Editing a minibinder against a restriction endonuclease subunit S

The binder in this run covered a mostly helical surface of a bacterial restriction endonuclease subunit S, where the start of the chain lies beside a helix near its far end. It was a 72-residue minibinder that met the target with its second and third helices. All structures and outcomes here were computed, so the rankings reflect predictions rather than measured affinities.

Target sequence: MSQFIEMFKGDNQVPLGDICNIEKGATITRNDVLPGEVPVVAGGQEPSCYHNVANREAGAITVSASGAYAGYINFWNCPIFASDCNTIISKDDEKTDQTFVYFGLRAMQKQIYGLQKGGAQPHVYGKDLQKFMFPCPSYAKQIEFSKMAKQADKFRICWLQIAIYRDVWKPSFFNTKK

Starting binder: SFEERKKKIMEKLEGMTAEEAKKVIAEVAINLIQEVFMKGLDEEERKRIKEFMKELEEYLERKKAEEAAAKQ

Modelled complex:
Amino acid sequence: MSQFIEMFKGDNQVPLGDICNIEKGATITRNDVLPGEVPVVAGGQEPSCYHNVANREAGAITVSASGAYAGYINFWNCPIFASDCNTIISKDDEKTDQTFVYFGLRAMQKQIYGLQKGGAQPHVYGKDLQKFMFPCPSYAKQIEFSKMAKQADKFRICWLQIAIYRDVWKPSFFNTKK
Amino acid sequence: SFEERKKKIMEKLEGMTAEEAKKVIAEVAINLIQEVFMKGLDEEERKRIKEFMKELEEYLERKKAEEAAAKQ
Repeated sequence: MSQFIEMFKGDNQVPLGDICNIEKGATITRNDVLPGEVPVVAGGQEPSCYHNVANREAGAITVSASGAYAGYINFWNCPIFASDCNTIISKDDEKTDQTFVYFGLRAMQKQIYGLQKGGAQPHVYGKDLQKFMFPCPSYAKQIEFSKMAKQADKFRICWLQIAIYRDVWKPSFFNTKK
Repeated sequence: SFEERKKKIMEKLEGMTAEEAKKVIAEVAINLIQEVFMKGLDEEERKRIKEFMKELEEYLERKKAEEAAAKQ
């Protein structure tokens, strides 16, 4: 049982799709990619490449859709091109805090990996994310948790910073040009 | 008491590099979050915990700055 679930066991629990928009990314091929700084987010833990057009604003949560890391939870402080992933975005950020959803999903990373289906090529499907039960405490309680979780995240090692703000601190080949 | 606990934690940190301190502070922060959300703390206790988390953040930033200055 996740410690996150225990923290909120006395609070309302709802399907994630009731409080967030969960949307699959768009197909992009190597021939479609043009030079740019927008991370293309697919099935891996890292951007697969960089493109010149975004299809999601900054603040998106991504869940890798296929491959060895299907279910991997990430957060992007910059615009992205979502591809082989699902994006999760609060339906109403004044009722469901996006940061709360991110840290909650990250705390339940193991449970999200448990949604994987398929033998040789694991996949995490949007429809299973829609049904995933998630705590929905009061907005004030969400914000209290989010503020403390952000502070705690600053104390984690550099690899955690890289995982959240990868393109700012340890970007792809575009930042090596500098 | 909470103040005694803070004092013990800060004393433990004094002999550490910024890298070592970051790991200890991360563990302390996780425990403090758990206390806020799993124990029936009153508003004053919750406020003290949040203030201590700010103190830890400030401590780490000072430690990093001191180490950077010492390299000169």

Each variant was built on the best design so far and compared with it. Edited positions always belong to the binder.

The first variant changed Q to H at position 34 and E to L at position 57. Q34 had touched the target's M7, while E57 lay against its F155 and formed a salt bridge with its K154. The variant ranked worse. H34 reached the target's Q3 and Y165 instead, and L57 kept only F155. Losing the charge pair may have hurt, despite new polar contacts with the target's R166.

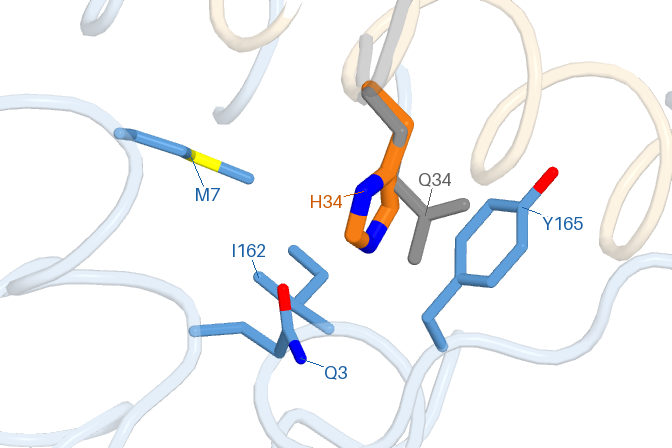
Q to H at position 34, with the old binder overlaid on the new pose: old side chain gray, new one orange, and target residues Q3, M7, I162 and Y165 blue. Throughout, dashed lines are the polar contacts of just the one model drawn; a bond that most other predictions lack is treated as absent in the text.

Next came I to F at position 30 and I to V at position 33. I30 had no steady contact, whereas I33 sat against the target's M7, F145 and M148. Computed binding went down. F30 only grazed the target's A152, and the shorter V33 lost M7, perhaps leaving that hydrophobic patch less well filled.

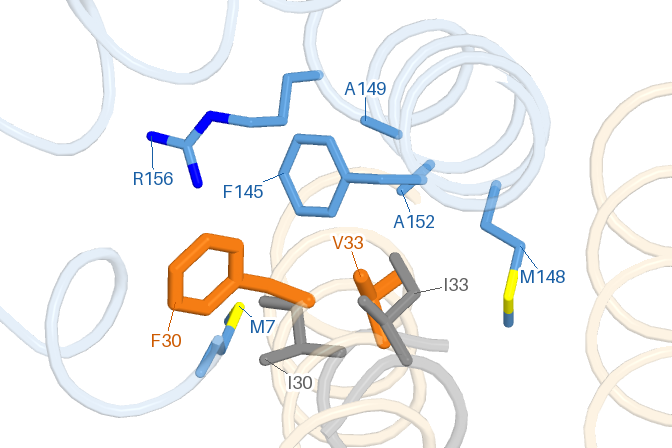
I to F at position 30 and I to V at position 33, with target M7, F145, M148 and A152.

Another variant combined A to V at position 26, which had brushed the target's F155, with R to E at position 46, which had a salt bridge to its E144. Predicted affinity fell sharply, and the binder could not be placed with confidence. Putting a negative charge opposite E144 was a plausible cause.

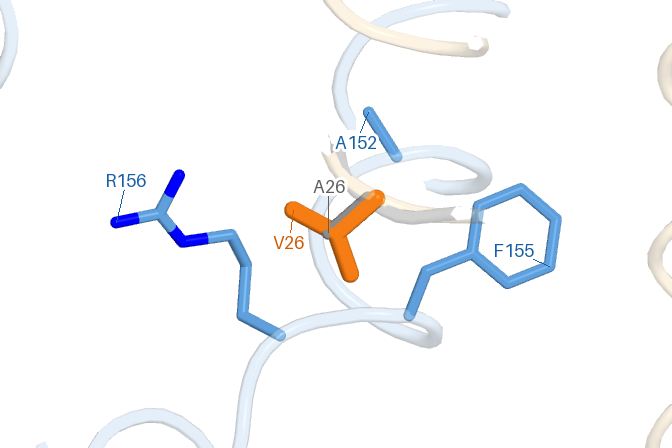
A to V at position 26, overlaid on the earlier pose, near target A152, F155 and R156.

K to W at position 22 came with V to I at position 36. The old residues had rested on the target's F155 and M148, respectively. This pair ranked far worse. The binder shifted, but both contacts survived and W22 added the target's W159, so the contacts did not explain the drop.

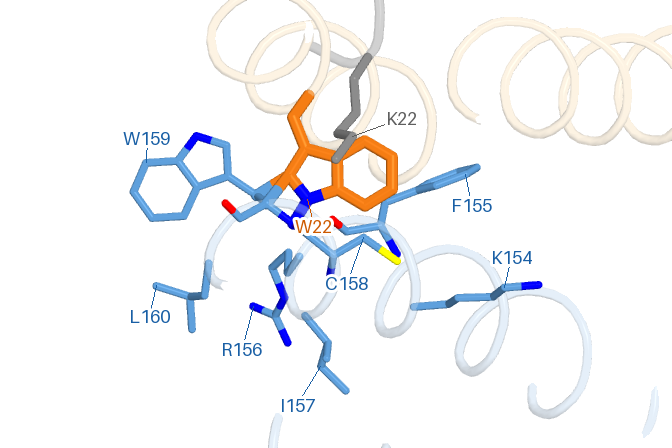
K to W at position 22, with target F155, I157 and W159.

The next edits were I to M at position 33 and F to N at position 37. Both residues had met the target's M7 and F145, with I33 also reaching M148 and F37 reaching F8, K141 and E144. The pair was predicted to be very damaging and gave no reliable pose. A small, polar asparagine probably could not replace such a widely engaged ring.

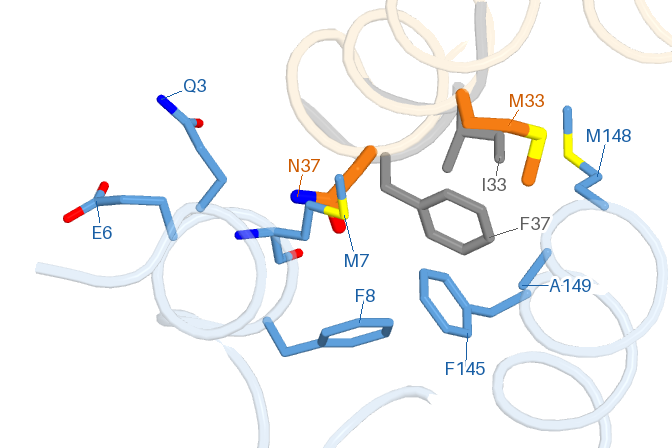
I to M at position 33 and F to N at position 37, overlaid on the earlier pose, with target M7, F8, F145 and M148.

I to H at position 25 and A to D at position 29 replaced two residues lying against the target's F155. Computed binding dropped steeply, leaving the placement uncertain. Polar groups likely suited that ring poorly, since burying them strips away water without supplying a partner.

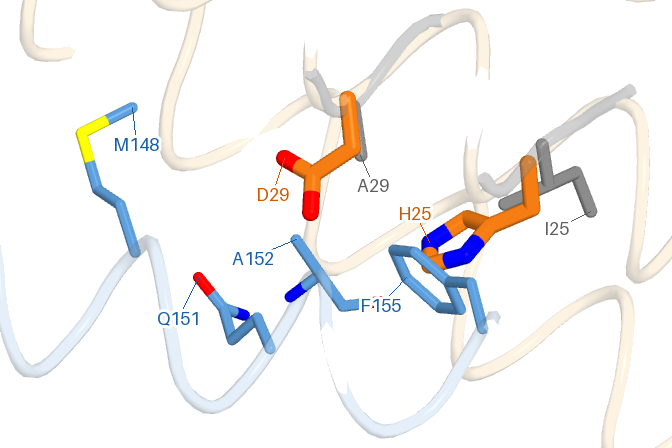
I to H at position 25 and A to D at position 29, overlaid on the earlier pose, with target A152 and F155.

Then came K to Y at position 22, beside the target's F155, and M to L at position 53, which had touched its M148 and Q151. The ranking hardly moved. In a shifted pose, Y22 added the target's R156, as did a salt bridge from the binder's E19, while L53 lost Q151. Gains and losses may have cancelled, and neither edit was kept.

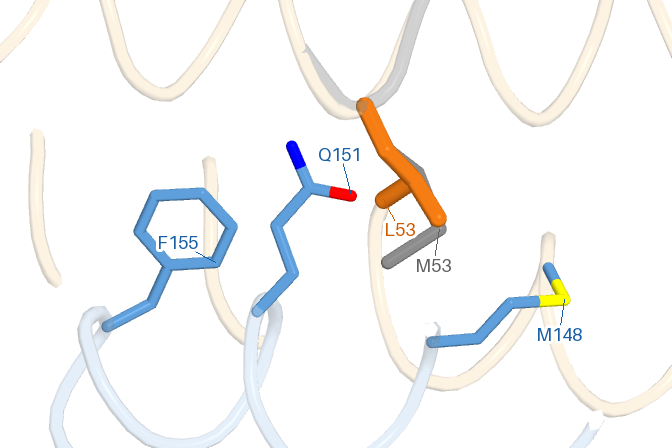
M to L at position 53, with the old binder overlaid on the new pose, near target M148, Q151 and F155.

A to G at position 26 and A to E at position 29 altered two alanines near the target's F155, the first in only faint contact. The variant ranked far worse, with no dependable pose. An acid at 29 again looked like a poor neighbor for the ring, though glycine could also have loosened the helix.

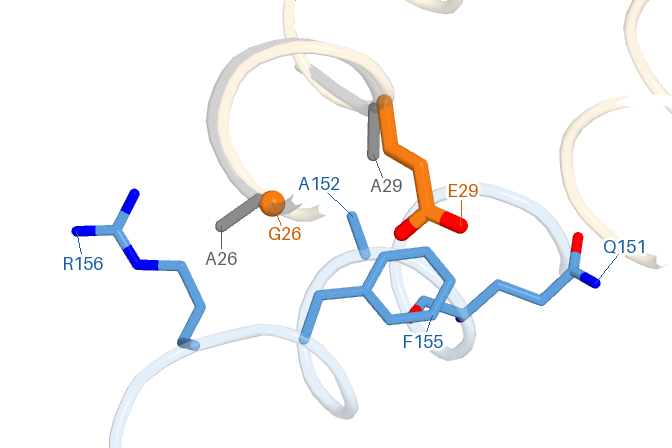
A to G at position 26 and A to E at position 29, overlaid on the earlier pose, with target A152 and F155.

L to F at position 32 was paired with I to T at position 33. L32 had skimmed the target's M148, and I33 had spanned M7, F145 and M148. The edits were predicted to weaken binding greatly, and no trustworthy pose emerged. Threonine may have been too small and polar for the patch, or F32 may have crowded it.

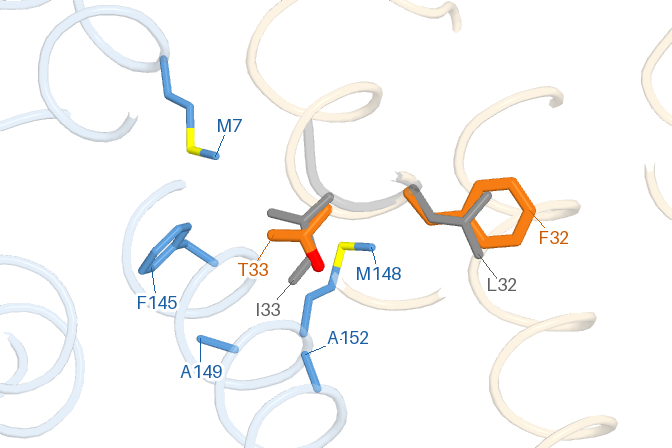
L to F at position 32 and I to T at position 33, with target M7, F145 and M148.

The following variant changed A to Y at position 26 and E to D at position 57. A26 had brushed the target's F155, and E57 had contacted both F155 and K154. Predicted affinity rose, making this the best design so far. The pose shifted, and Y26 lay across the target's A152, F155 and R156, while D57 retained F155 and the K154 salt bridge. The tyrosine's broader coverage was a likely reason, although neither edit was tested alone.

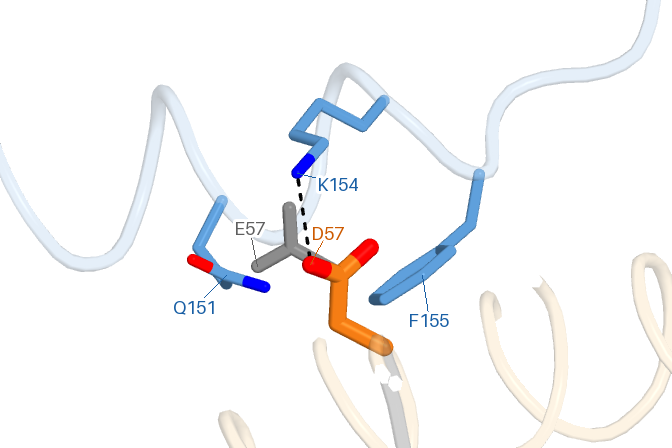
E to D at position 57, with the old binder overlaid on the new pose, near target Q151, K154 and F155.

With Y26 and D57 carried forward, Q to Y at position 34 and V to T at position 36 replaced residues touching the target's M7 and M148, respectively. Computed binding went far down. The binder moved, and Y34 added the target's Q3 and F174 and a hydrogen bond to E6. T36 stayed on M148, where its hydroxyl may have been unwelcome, but the contacts alone did not account for the loss.

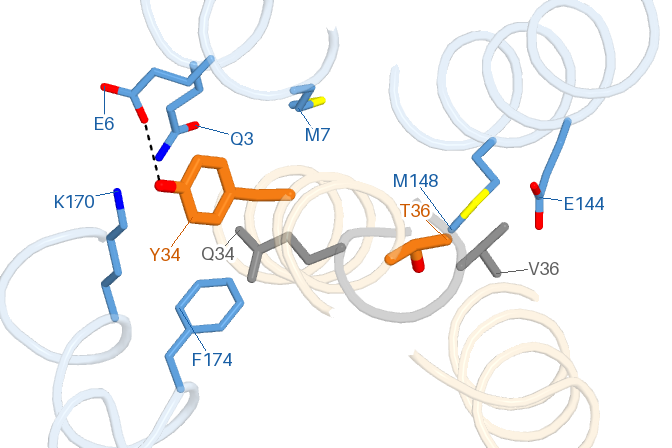
Q to Y at position 34 and V to T at position 36, with target Q3, E6, M7, M148 and F174.

E to A at position 20, which had no steady contact, accompanied V to F at position 36, against the target's M148. The pair was predicted to be tolerated, with little change, and was not kept. A20 stayed off the interface. F36 added the target's E144, but the binder's R46 lost its salt bridge there, suggesting a trade.

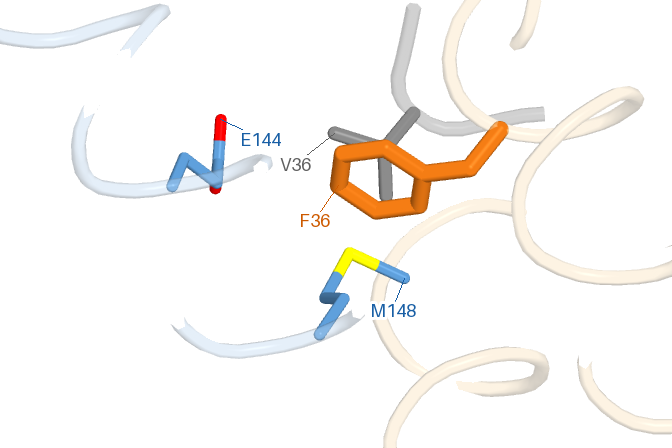
V to F at position 36, with target E144 and M148.

K to H at position 22 came next, with R to L at position 46. K22 now touched the target's F155 and I157, and R46 paired with its E144. The variant ranked far worse and lacked a credible pose. Removing R46's charge may have mattered, though the previous variant had lost that bridge without a net penalty, and H22 could share the blame.

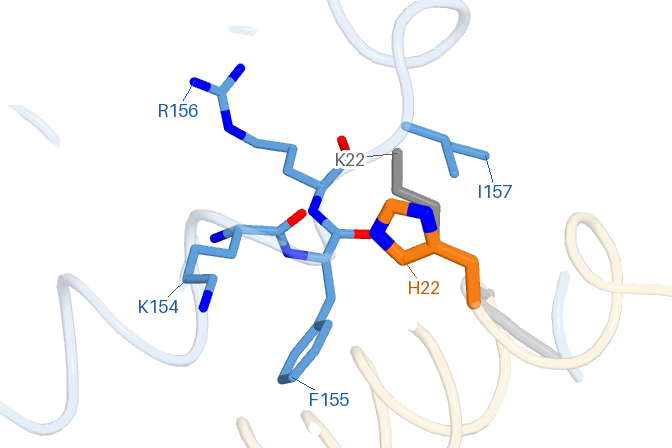
K to H at position 22, overlaid on the earlier pose, with target F155 and I157.

E to Q at position 27 and I to N at position 49 changed a residue without steady contact and one that grazed the target's M148. Predicted affinity held about level, so the best design so far stood. Neither new residue engaged the target steadily, consistent with both being peripheral.

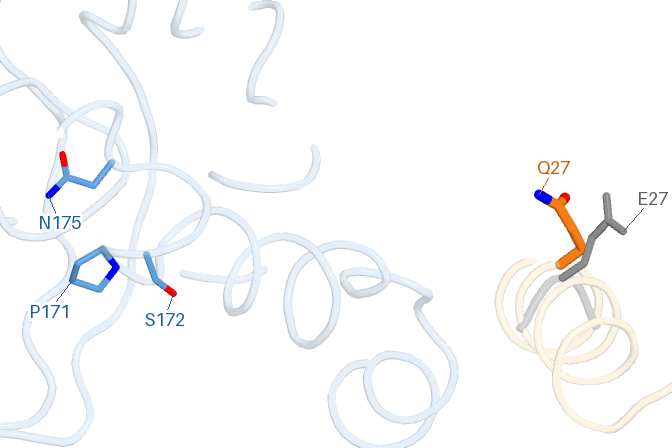
E to Q at position 27, with target P171, S172 and N175.

E to Y at position 19 was combined with K to R at position 50. E19 had brushed the target's I157, while K50 lay along M148 and formed a salt bridge with E144. Computed binding was essentially unchanged, and the edits were dropped. Y19 settled against I157, and R50 lost M148 but kept the bridge, which may have been the more useful contact.

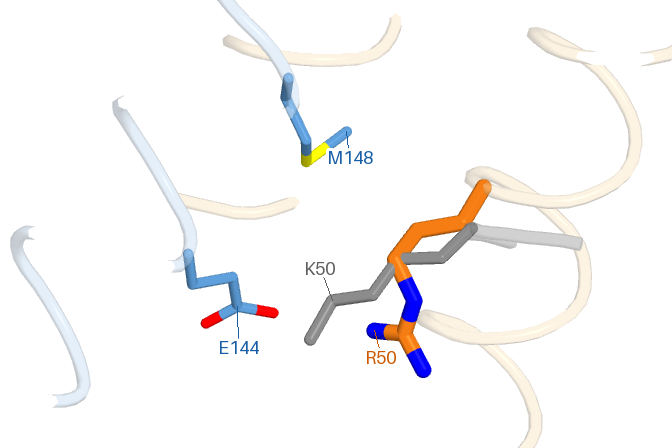
K to R at position 50, with target E144 and M148.

M to F at position 53 came with K to R at position 64. M53 had touched the target's M148 and Q151, and K64 had no steady partner. The pair was predicted to strengthen binding and was kept. F53 retained both contacts, perhaps filling the space better, while R64 reached the target's W159. Arginine can stack against an aromatic ring, but either edit could have supplied the gain.

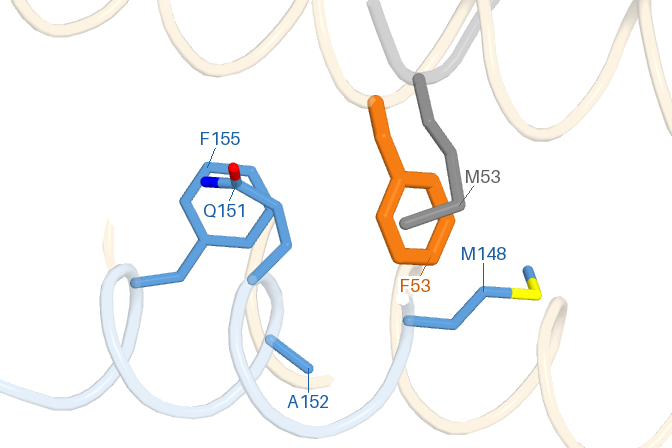
M to F at position 53, with target M148, Q151, A152 and F155.

That design was the best overall. Carrying Y26, F53, D57 and R64, it ranked far better than the start and had a confidently predicted interface.

Final binder: SFEERKKKIMEKLEGMTAEEAKKVIYEVAINLIQEVFMKGLDEEERKRIKEFFKELDEYLERKRAEEAAAKQ

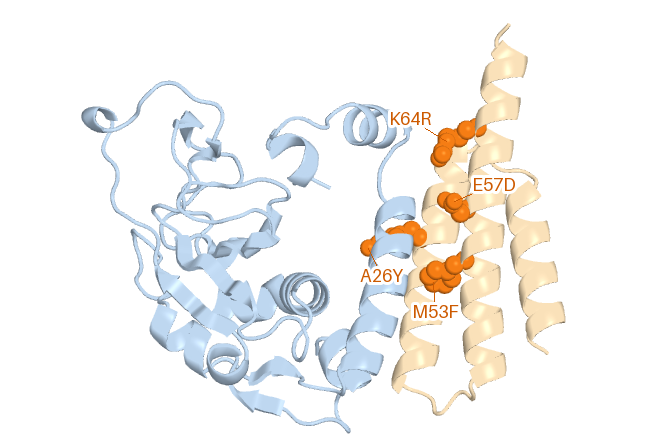
The final complex, with the target pale blue, the binder pale orange and side chains that differ from the start as orange spheres.

The predictions favored nonpolar cover for two target patches. Around M7, F8, F145 and M148, that meant the binder's F37 and I33, with V36 and F53 against M148. Around F155, it meant I25, a small A29, an aromatic Y26, L56 and L60. At the edges, they favored positive R46 and K50 opposite the target's E144, and R64 by its W159. D57 also stayed, although its bridge to K154 was absent from the final model.

Because edits came in pairs, the warnings are inferences. The predictions argued against acids at binder position 29, smaller or polar residues at 33 and 37, and removing the positive charge at 46. Extra contacts alone did not reliably raise predicted affinity.